Scientist: The target is Mediator of RNA polymerase II transcription subunit 31, from Eremothecium gossypii: MSAKSSEPPFEPSSEGEQLPSRFEVELEFVQSLANIPYVTFLLTQHQIWQDPRFKAYLKYLEYWCEPPYTQFIVYPNCLFVLKLLNSFLDKAVENEDGILEGAEDLPKVIQMQGGEWMNQMVERWRG

The starting antibody Fv, numbered sequentially along each chain, is: VH: QITLKESGPTLVKPTQTLTLTCTFSGFSVSSGPRVASWIRQPPGKALEWLASIDYNDEKDYNPSLKSRLTVTKDTSKNQVVLTMTNMDPVDTATYYCARAKGSYLDYWGQGTLVTVSS VL: DIQMTQSPSSLSTSVGDRVTITCRASQDILVFLAWYQQKPGKAPKLLIYDAASLQSGVASRFSGSGSGTDFTFTISSLQPEDVATYFCQQGEDLPWTFGQGTKLEIK

Structure prediction before any mutation:
């Protein structure tokens, strides 16, 4: 069993139809974070958040927030969700029932605040 | 329902160690994730976060002051204690304890003014 | 450390007026910003957390908005009891840091 590289992949290899490239898999996953019901489901999976490999993977995926990788993002709010999740997990504290404190508010925050963040991000990319 | 009260000396001399105690009512320091933070406010200046402690006794300190700060919890007395060594006149401030709500502070004590002078 | 800069430093306006205070972070703090009210000789009171969420028991005339580096606090119709100093706090990264405050007065 081999660990995934921590370095961002170069351009996708799309010639093989049997298996998606690492680039394609990571792009599909990071964009799935735009799906608020999916993110809500992930937030209920206590074992996943406590796994340091999953936390490290989410941090690693932040390379999609930088050029040239940003140009492949079709759902820009996924980047807000990615950064929000990483920040939340870095600070998260469990309550007595094993639930992360404040996780129930995140879907609402994503819906209400993501648009302004995305506007600021676009402006920063333009310079 | 939830109240916090700071207690300790109001006057210390330079180089002395300050010990402040925060007593909680209506909330247990041994249950739930929210516990305590210490914050100070020099007269006429911005608030400065000092230290936090959670219910599992995990601690965070302001890096600029970490060598001088110790925060501990006494669950039997429902108290949190801050110790700050080598006090200097620039440390004159109102010191608050507050309950953490994530990264924010939803309940505050009344504060205690600590004056450091020779 | 993340620097928080408030504007204006003081503001004088009339009862019933709309009040707007801004807070800028030196780096992206996503939505991790709180607003506090502090009256002279009193402890701060949390009004808004997570940029726009109203704390329980806080009047609905108070609101917050923004994300990233730019945030706004609004009082829709100023009341006499709102005379205080208001300040923001980022909760994204330790050390938690505070703005220097905006002193609000009534003409």
């Amino acid at each position: 069993m081999s660990a995934k590289s921590s370095e961002p992949p170069f351009e996708p290899s799309s010639e093989g139809e049997q298996l998606p490239s690492r680039f394609e898999v990571e792009l599909e996953f990071v964009q799935s974070l735009a799906n608020i019901p999916y993110v809500t489901f992930l937030l209920t999976q206590h074992q996943i958040w406590q796994d340091p490999r999953f936390k490290a993977y989410l941090k690693y995926l932040e390379y999609w927030c930088e050029p040239p990788y940003t140009q492949f993002i079709v759902y820009p709010n996924c980047l807000f969700v990615l950064k929000l999740l990483n920040s939340f997990l870095d600070k998260a504290v469990e309550n007595e029932d094993g639930i992360l404190e404040g996780a129930e508010d995140l879907p609402k925050v994503i819906q209400m605040q993501g648009g302004e963040w995305m506007n600021q991000m676009v402006e920063r990319w333009r310079g | 329902q939830i109240t916090l009260k700071e207690s300790g000396p109001t006057l210390v001399k330079p180089t002395q160690t300050l010990t402040l105690t925060c007593t909680f009512s209506g909330f247990s320091v041994s249950s739930g994730p929210r516990v305590a933070s210490w914050i100070r406010q020099p007269p006429g200046k911005a608030l400065e976060w000092l230290a936090s402690i959670d219910y599992n006794d995990e601690k965070d300190y302001n890096p600029s002051l970490k060598s001088r700060l110790t925060v501990t919890k006494d669950t039997s007395k429902n108290q949190v204690v801050l110790t700050m060594t080598n006090m200097d006149p620039v440390d004159t401030a109102t010191y608050y304890c507050a309950r953490a709500k994530g990264s924010y502070l939803d309940y505050w004590g009344q504060g205690t003014l600590v004056t450091v002078s020779s | 450390d993340i620097q928080m800069t408030q504007s204006p430093s003081s503001l004088s306006t009339s009862v019933g007026d709309r009040v707007t205070i801004t807070c800028r972070a030196s780096q992206d703090i996503l939505v991790f910003l709180a607003w506090y009210q502090q009256k002279p000789g009193k402890a701060p009171k949390l009004l808004i957390y997570d940029a726009a969420s109203l704390q329980s028991g806080v009047a609905s005339r108070f609101s917050g908005s923004g994300s990233g580096t730019d945030f706004t606090f609004t009082i829709s119709s100023l009341q006499p009891e709102d005379v205080a100093t208001y300040f923001c706090q980022q909760g994204e990264d330790l050390p938690w840091t505070f703005g220097q405050g905006t002193k609000l007065e009534i003409k």

Every structure and effect on binding here is computed rather than measured.

What does VL p.Leu30Ile do in the first trial?

Colleague: Predicted affinity is lower, so the starting design remains the baseline. This CDR-L1 leucine rests against target Phe80, Lys83, Leu84 and Trp117, a largely hydrophobic patch. Isoleucine branches closer to the backbone and may fit differently, but there is no reliable model of the complex to confirm that.

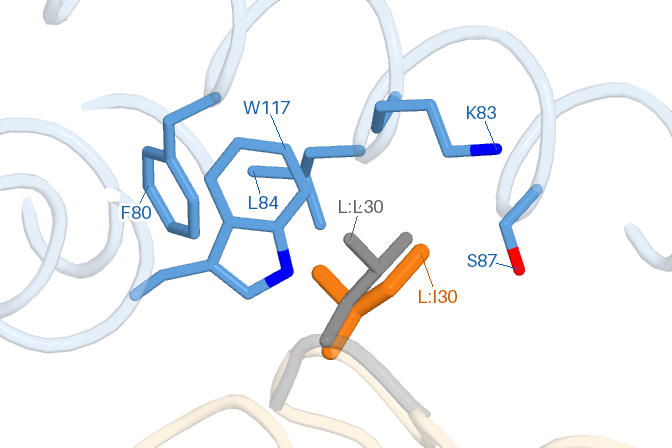
VL p.Leu30Ile near target Phe80, Lys83, Leu84 and Trp117, with the old side chain gray, the new one orange and target residues blue. Throughout, dashed lines are the polar contacts of just the one model drawn; only those that persist from model to model count as bonds in the text.

Scientist: What about VL p.Asp28Tyr, in the same loop?

Colleague: Predicted affinity is far lower, and the aspartate stays. It forms a salt bridge with target Arg124, and both touches and hydrogen-bonds to target Trp117. Tyrosine's placement is uncertain, but removing the charge and adding bulk could disrupt this arrangement.

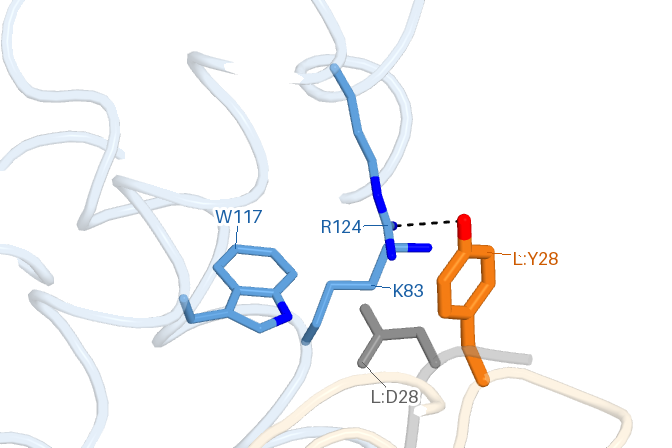
VL p.Asp28Tyr beside target Lys83, Trp117 and Arg124.

Scientist: And VL p.Ala52Leu, in CDR-L2?

Colleague: It gives slightly higher predicted affinity and becomes the baseline. Alanine only grazes target Met112 and Gln113, whereas leucine reaches far enough to lie against both, probably burying more of that helix's surface.

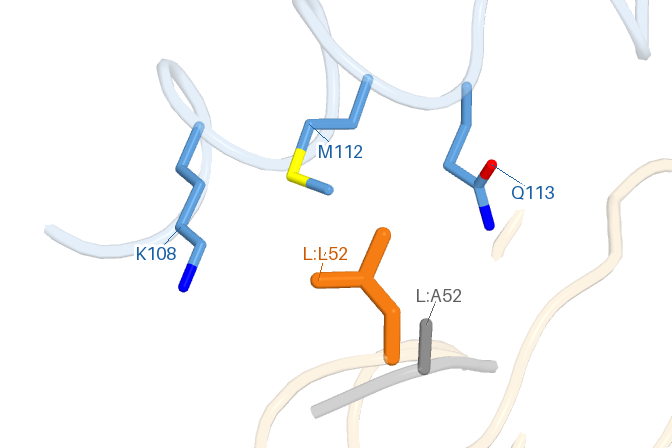
VL p.Ala52Leu with target Lys108, Met112 and Gln113.

Scientist: How does VH p.Lys101Tyr fare in CDR-H3?

Colleague: Predicted affinity is lower, so the baseline holds. Lysine hardly reaches target Glu101, while tyrosine contacts target Glu101 and Gly102 and hydrogen-bonds to the latter's backbone. However, VL Asp28 loses its hold on target Trp117, which may outweigh the local gain.

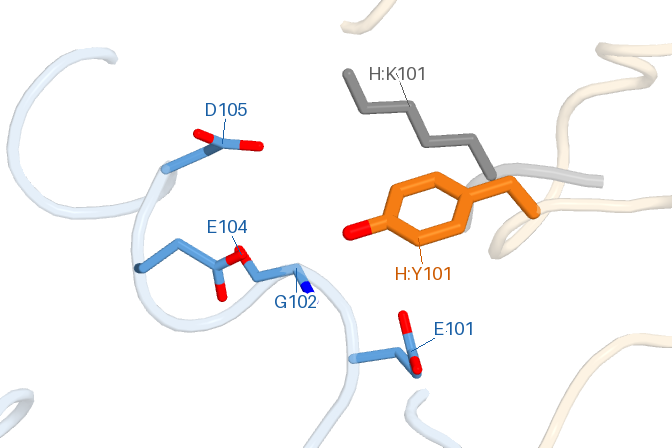
VH p.Lys101Tyr near target Glu101, Gly102 and Asp105.

Scientist: What if VH p.Val29Ser and p.Val35Ile, both in CDR-H1, accompany VL p.Leu30Ile?

Colleague: Predicted affinity is higher, and all three carry forward. Neither valine contacts the target consistently. Now VH Ser29 hydrogen-bonds through its backbone to target Glu96, and VH Ile35 meets target Val93. VL Ile30 keeps target Lys83 and Leu84, exchanging Trp117 for Phe80. Since the VL mutation is unfavorable alone in the starting design, the VH contacts may supply the gain, but this trial cannot apportion it.

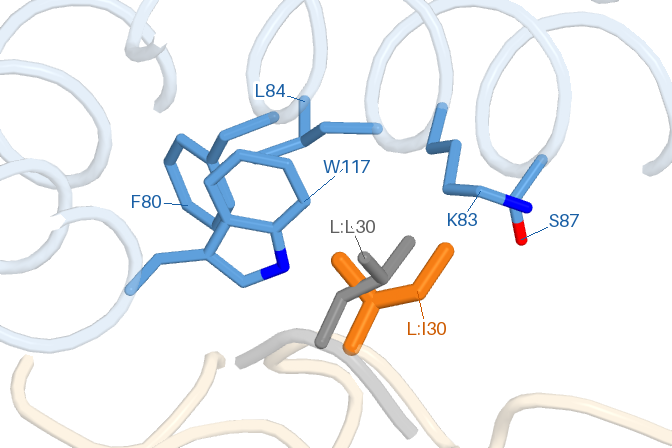
VL p.Leu30Ile among target Phe80, Lys83, Leu84 and Trp117.

Scientist: What comes of VL p.Ile30Glu, p.Val31Tyr and p.Gly91Tyr together?

Colleague: Far lower predicted affinity, so none is kept. In the baseline, VL Ile30 and Val31 cover target Phe80 and Leu84, while Gly91 in CDR-L3 just brushes target Lys91. The variant has no dependable structure, though a charge on that hydrophobic patch and crowding by the new rings are plausible costs.

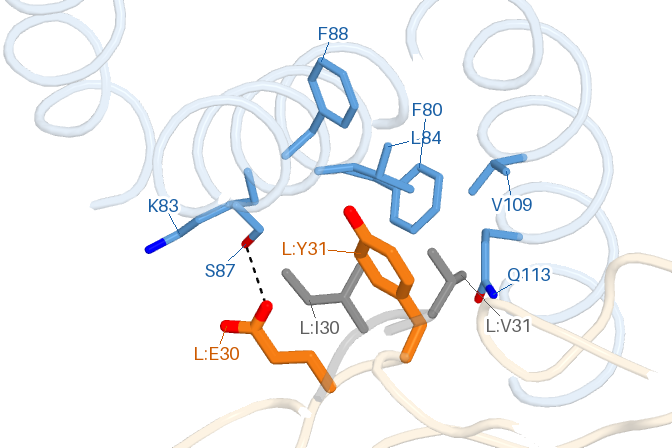
VL p.Val31Tyr and p.Ile30Glu near target Phe80, Leu84, Val109 and Gln113.

Scientist: And the charge reversal VH p.Arg34Asp, in CDR-H1?

Colleague: Predicted affinity is much lower, and arginine stays. It hydrogen-bonds to the backbone of target Glu94 and lies against Asn95. Aspartate gives up both, touching target Val93 and sitting close to Glu101. Repulsion from this acidic target loop probably adds to the loss.

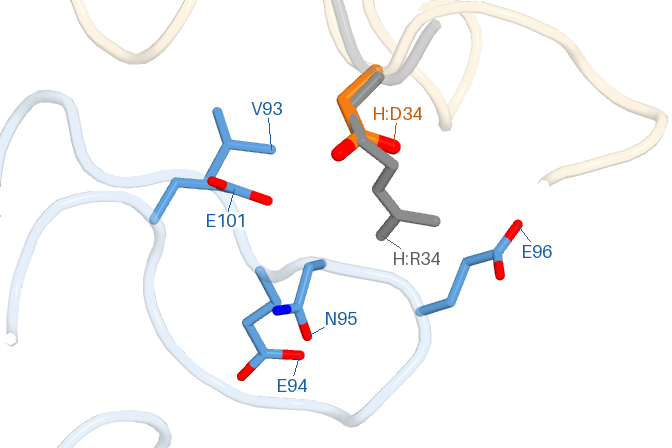
VH p.Arg34Asp with target Val93, Glu94, Asn95 and Glu101.

Scientist: How about VH p.Ile35Arg with VL p.Ile30Phe and p.Glu92His?

Colleague: That set has far lower predicted affinity and is dropped. It replaces the nonpolar VH contact with target Val93, enlarges the VL residue facing Phe80, and removes the CDR-L3 glutamate that hydrogen-bonds to target Ser87 and pairs with Lys91. Any of these could matter, and the variant cannot be placed reliably.

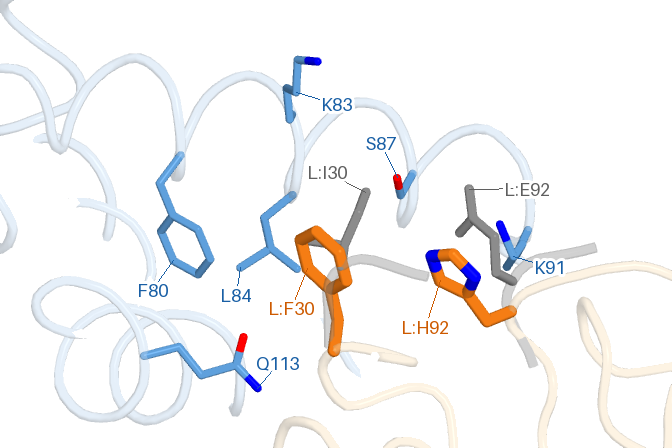
VL p.Ile30Phe and p.Glu92His beside target Phe80, Leu84, Ser87 and Lys91.

Scientist: What happens with VH p.Asp54Lys in CDR-H2 and VH p.Gly102Val in CDR-H3?

Colleague: Predicted affinity is higher, making this the baseline. VH Lys54 reaches target Val93, where aspartate has no lasting contact. VH Val102 leans on target Lys91, whereas glycine only skims Glu101. VH Lys101 also gains a salt bridge to target Glu101. A more positive surface may suit the acidic loop, though the mutations are not separated here.

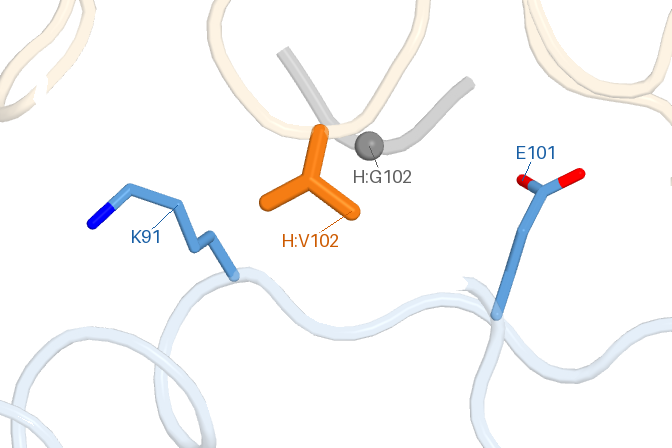
VH p.Gly102Val near target Lys91 and Glu101.

Scientist: And VL p.Ile30Met with VL p.Leu52Ser?

Colleague: The pair leaves predicted affinity far lower, so the baseline stands. Methionine touches target Lys83 and Ser87 but abandons Phe80 and Leu84. Serine keeps target Met112 but loses Gln113. VL Val31 and Phe32 also release target Phe80 and Phe88, respectively, suggesting a broad loss of hydrophobic packing.

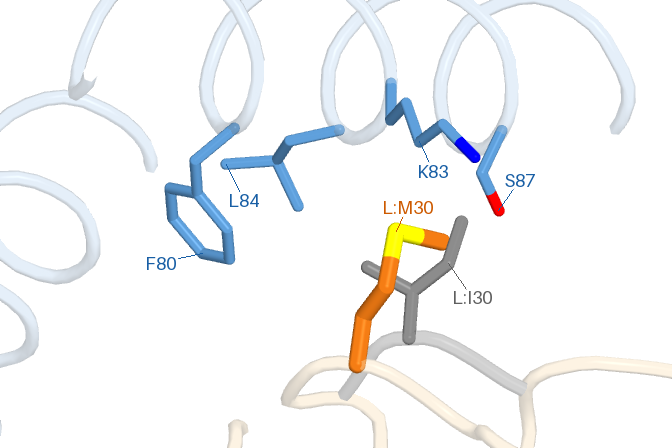
VL p.Ile30Met with target Phe80, Lys83, Leu84 and Ser87.

Scientist: What does VL p.Ile30Glu do alongside VL p.Asp50Met?

Colleague: Predicted affinity is lower, and neither is retained. Methionine in CDR-L2 settles against target Val109, which aspartate scarcely reaches. Glutamate, however, trades isoleucine's contacts with target Phe80, Lys83 and Leu84 for a hydrogen bond to Ser87. Uncovering that patch probably costs more than the new contacts return.

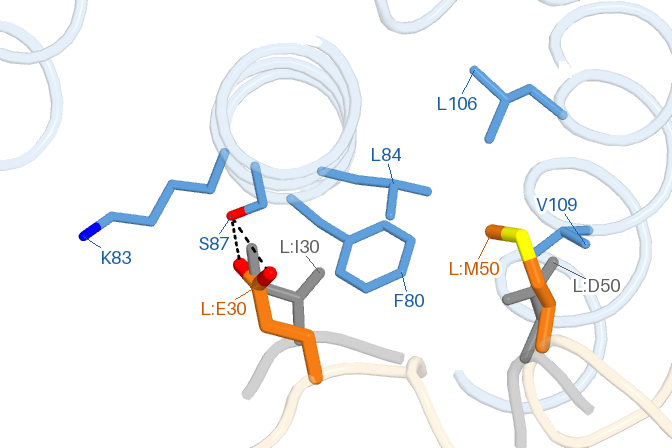
VL p.Ile30Glu and p.Asp50Met near target Phe80, Leu84, Ser87 and Val109.

Scientist: Suppose VH p.Ser29Val, VH p.Val102Gly and VL p.Leu52Ala restore those starting residues?

Colleague: Predicted affinity is about the same, and the baseline is kept. The VH positions lose a hydrogen bond to target Glu96 and packing against Lys91, while VL Ala52 loses target Met112 and only grazes Gln113. VL Asp28 regains its salt bridge to target Arg124, perhaps compensating. The replaced side chains seem dispensable as a group, which points indirectly to VH Lys54 for the earlier paired gain.

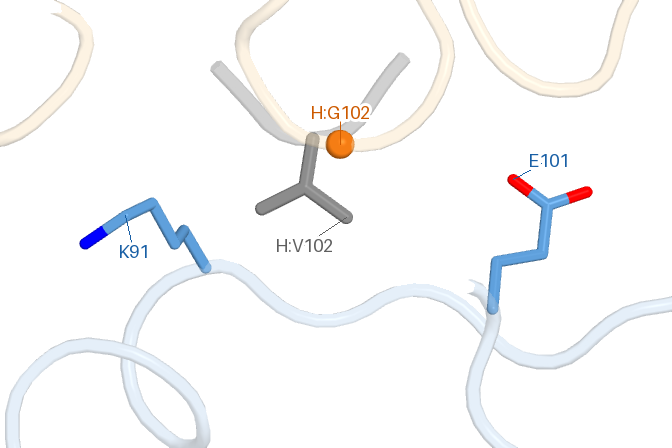
VH p.Val102Gly beside target Lys91 and Glu101.

Scientist: And VH p.Val102Arg alone?

Colleague: There is little change in predicted affinity, so valine stays. Arginine keeps the contact with target Lys91 and adds Phe88, but VH Lys101 loses its salt bridge to target Glu101. The position appears to tolerate quite different side chains.

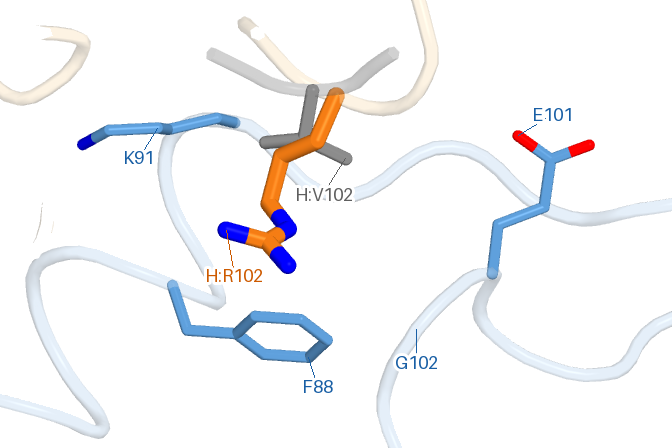
VH p.Val102Arg with target Phe88, Lys91 and Glu101.

Scientist: What does VH p.Lys101Tyr do on the current baseline?

Colleague: This time predicted affinity is higher, and tyrosine is adopted. It replaces lysine's salt bridge to target Glu101 with packing against Glu101 and Gly102, plus hydrogen bonds to the Gly102 backbone and Asp105. Unlike in the earlier trial, it reaches target Asp105, and no VL Asp28 contact is lost. Those differences may explain the reversal.

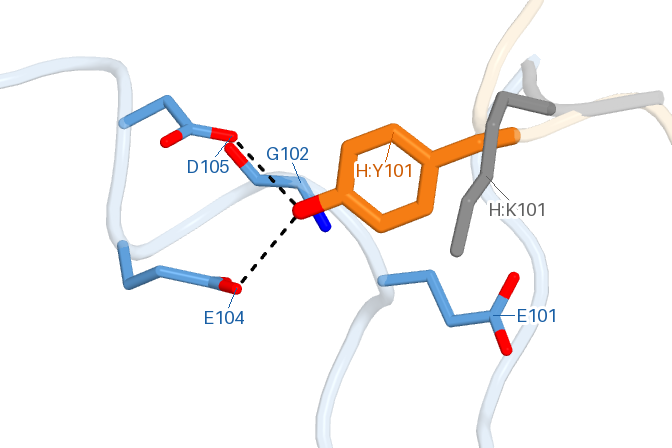
VH p.Lys101Tyr beside target Glu101, Gly102 and Asp105.

Scientist: How about VH p.Ser29His with VL p.Ile30Trp and the framework mutation VL p.Tyr49Lys?

Colleague: Lower predicted affinity results, so none carries forward. Histidine still touches target Glu96 but loses serine's hydrogen bond. Tryptophan leaves target Leu84 and extends to Arg124 and Trp125. Lysine forms a salt bridge with target Asp105, but the hydrogen bonds to it from VL Tyr49 and VH Tyr101 disappear. Which loss matters most is unresolved.

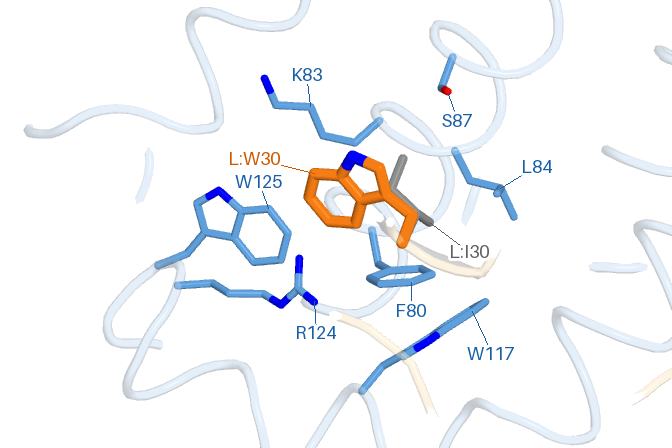
VL p.Ile30Trp near target Phe80, Lys83, Leu84, Arg124 and Trp125.

Scientist: Which design is best overall?

Colleague: It carries VH p.Val29Ser, p.Val35Ile, p.Asp54Lys, p.Lys101Tyr and p.Gly102Val, with VL p.Leu30Ile and p.Ala52Leu. Its predicted affinity is far higher than the starting design's, and its interface is modelled with confidence: VH: QITLKESGPTLVKPTQTLTLTCTFSGFSSSSGPRIASWIRQPPGKALEWLASIKYNDEKDYNPSLKSRLTVTKDTSKNQVVLTMTNMDPVDTATYYCARAYVSYLDYWGQGTLVTVSS VL: DIQMTQSPSSLSTSVGDRVTITCRASQDIIVFLAWYQQKPGKAPKLLIYDALSLQSGVASRFSGSGSGTDFTFTISSLQPEDVATYFCQQGEDLPWTFGQGTKLEIK

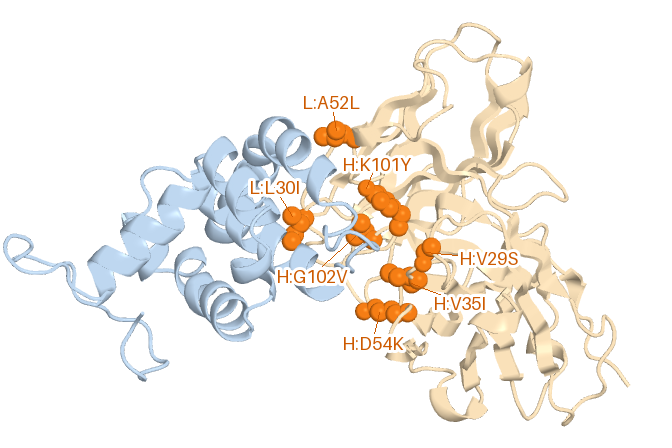
The whole final complex, with the target pale blue, the binder pale orange and side chains that differ from the start as orange spheres.

Scientist: What does this target want from a binder?

Colleague: On its helices, the predictions favor hydrophobic VL residues: Ile30, Val31 and Phe32 over target Phe80, Leu84 and Phe88, with a small benefit from VL Leu52 near target Met112. Acidic VL residues flank that patch, Asp28 by target Trp117 and Arg124, and VL Glu92 by target Ser87 and Lys91.

Along the target's acidic loop, they favor VH Arg34 and a combination placing VH Ile35 and Lys54 against target Val93. VH Tyr101 helps in the setting where it joins VL Tyr49 in hydrogen-bonding to target Asp105. VH position 102 looks permissive.

The predictions argue most directly against aspartate at VH 34 and tyrosine at VL 28. They also disfavor glutamate, methionine and aromatic rings at VL 30, although those appear only alongside other mutations, so a branched aliphatic side chain is the best-supported choice there.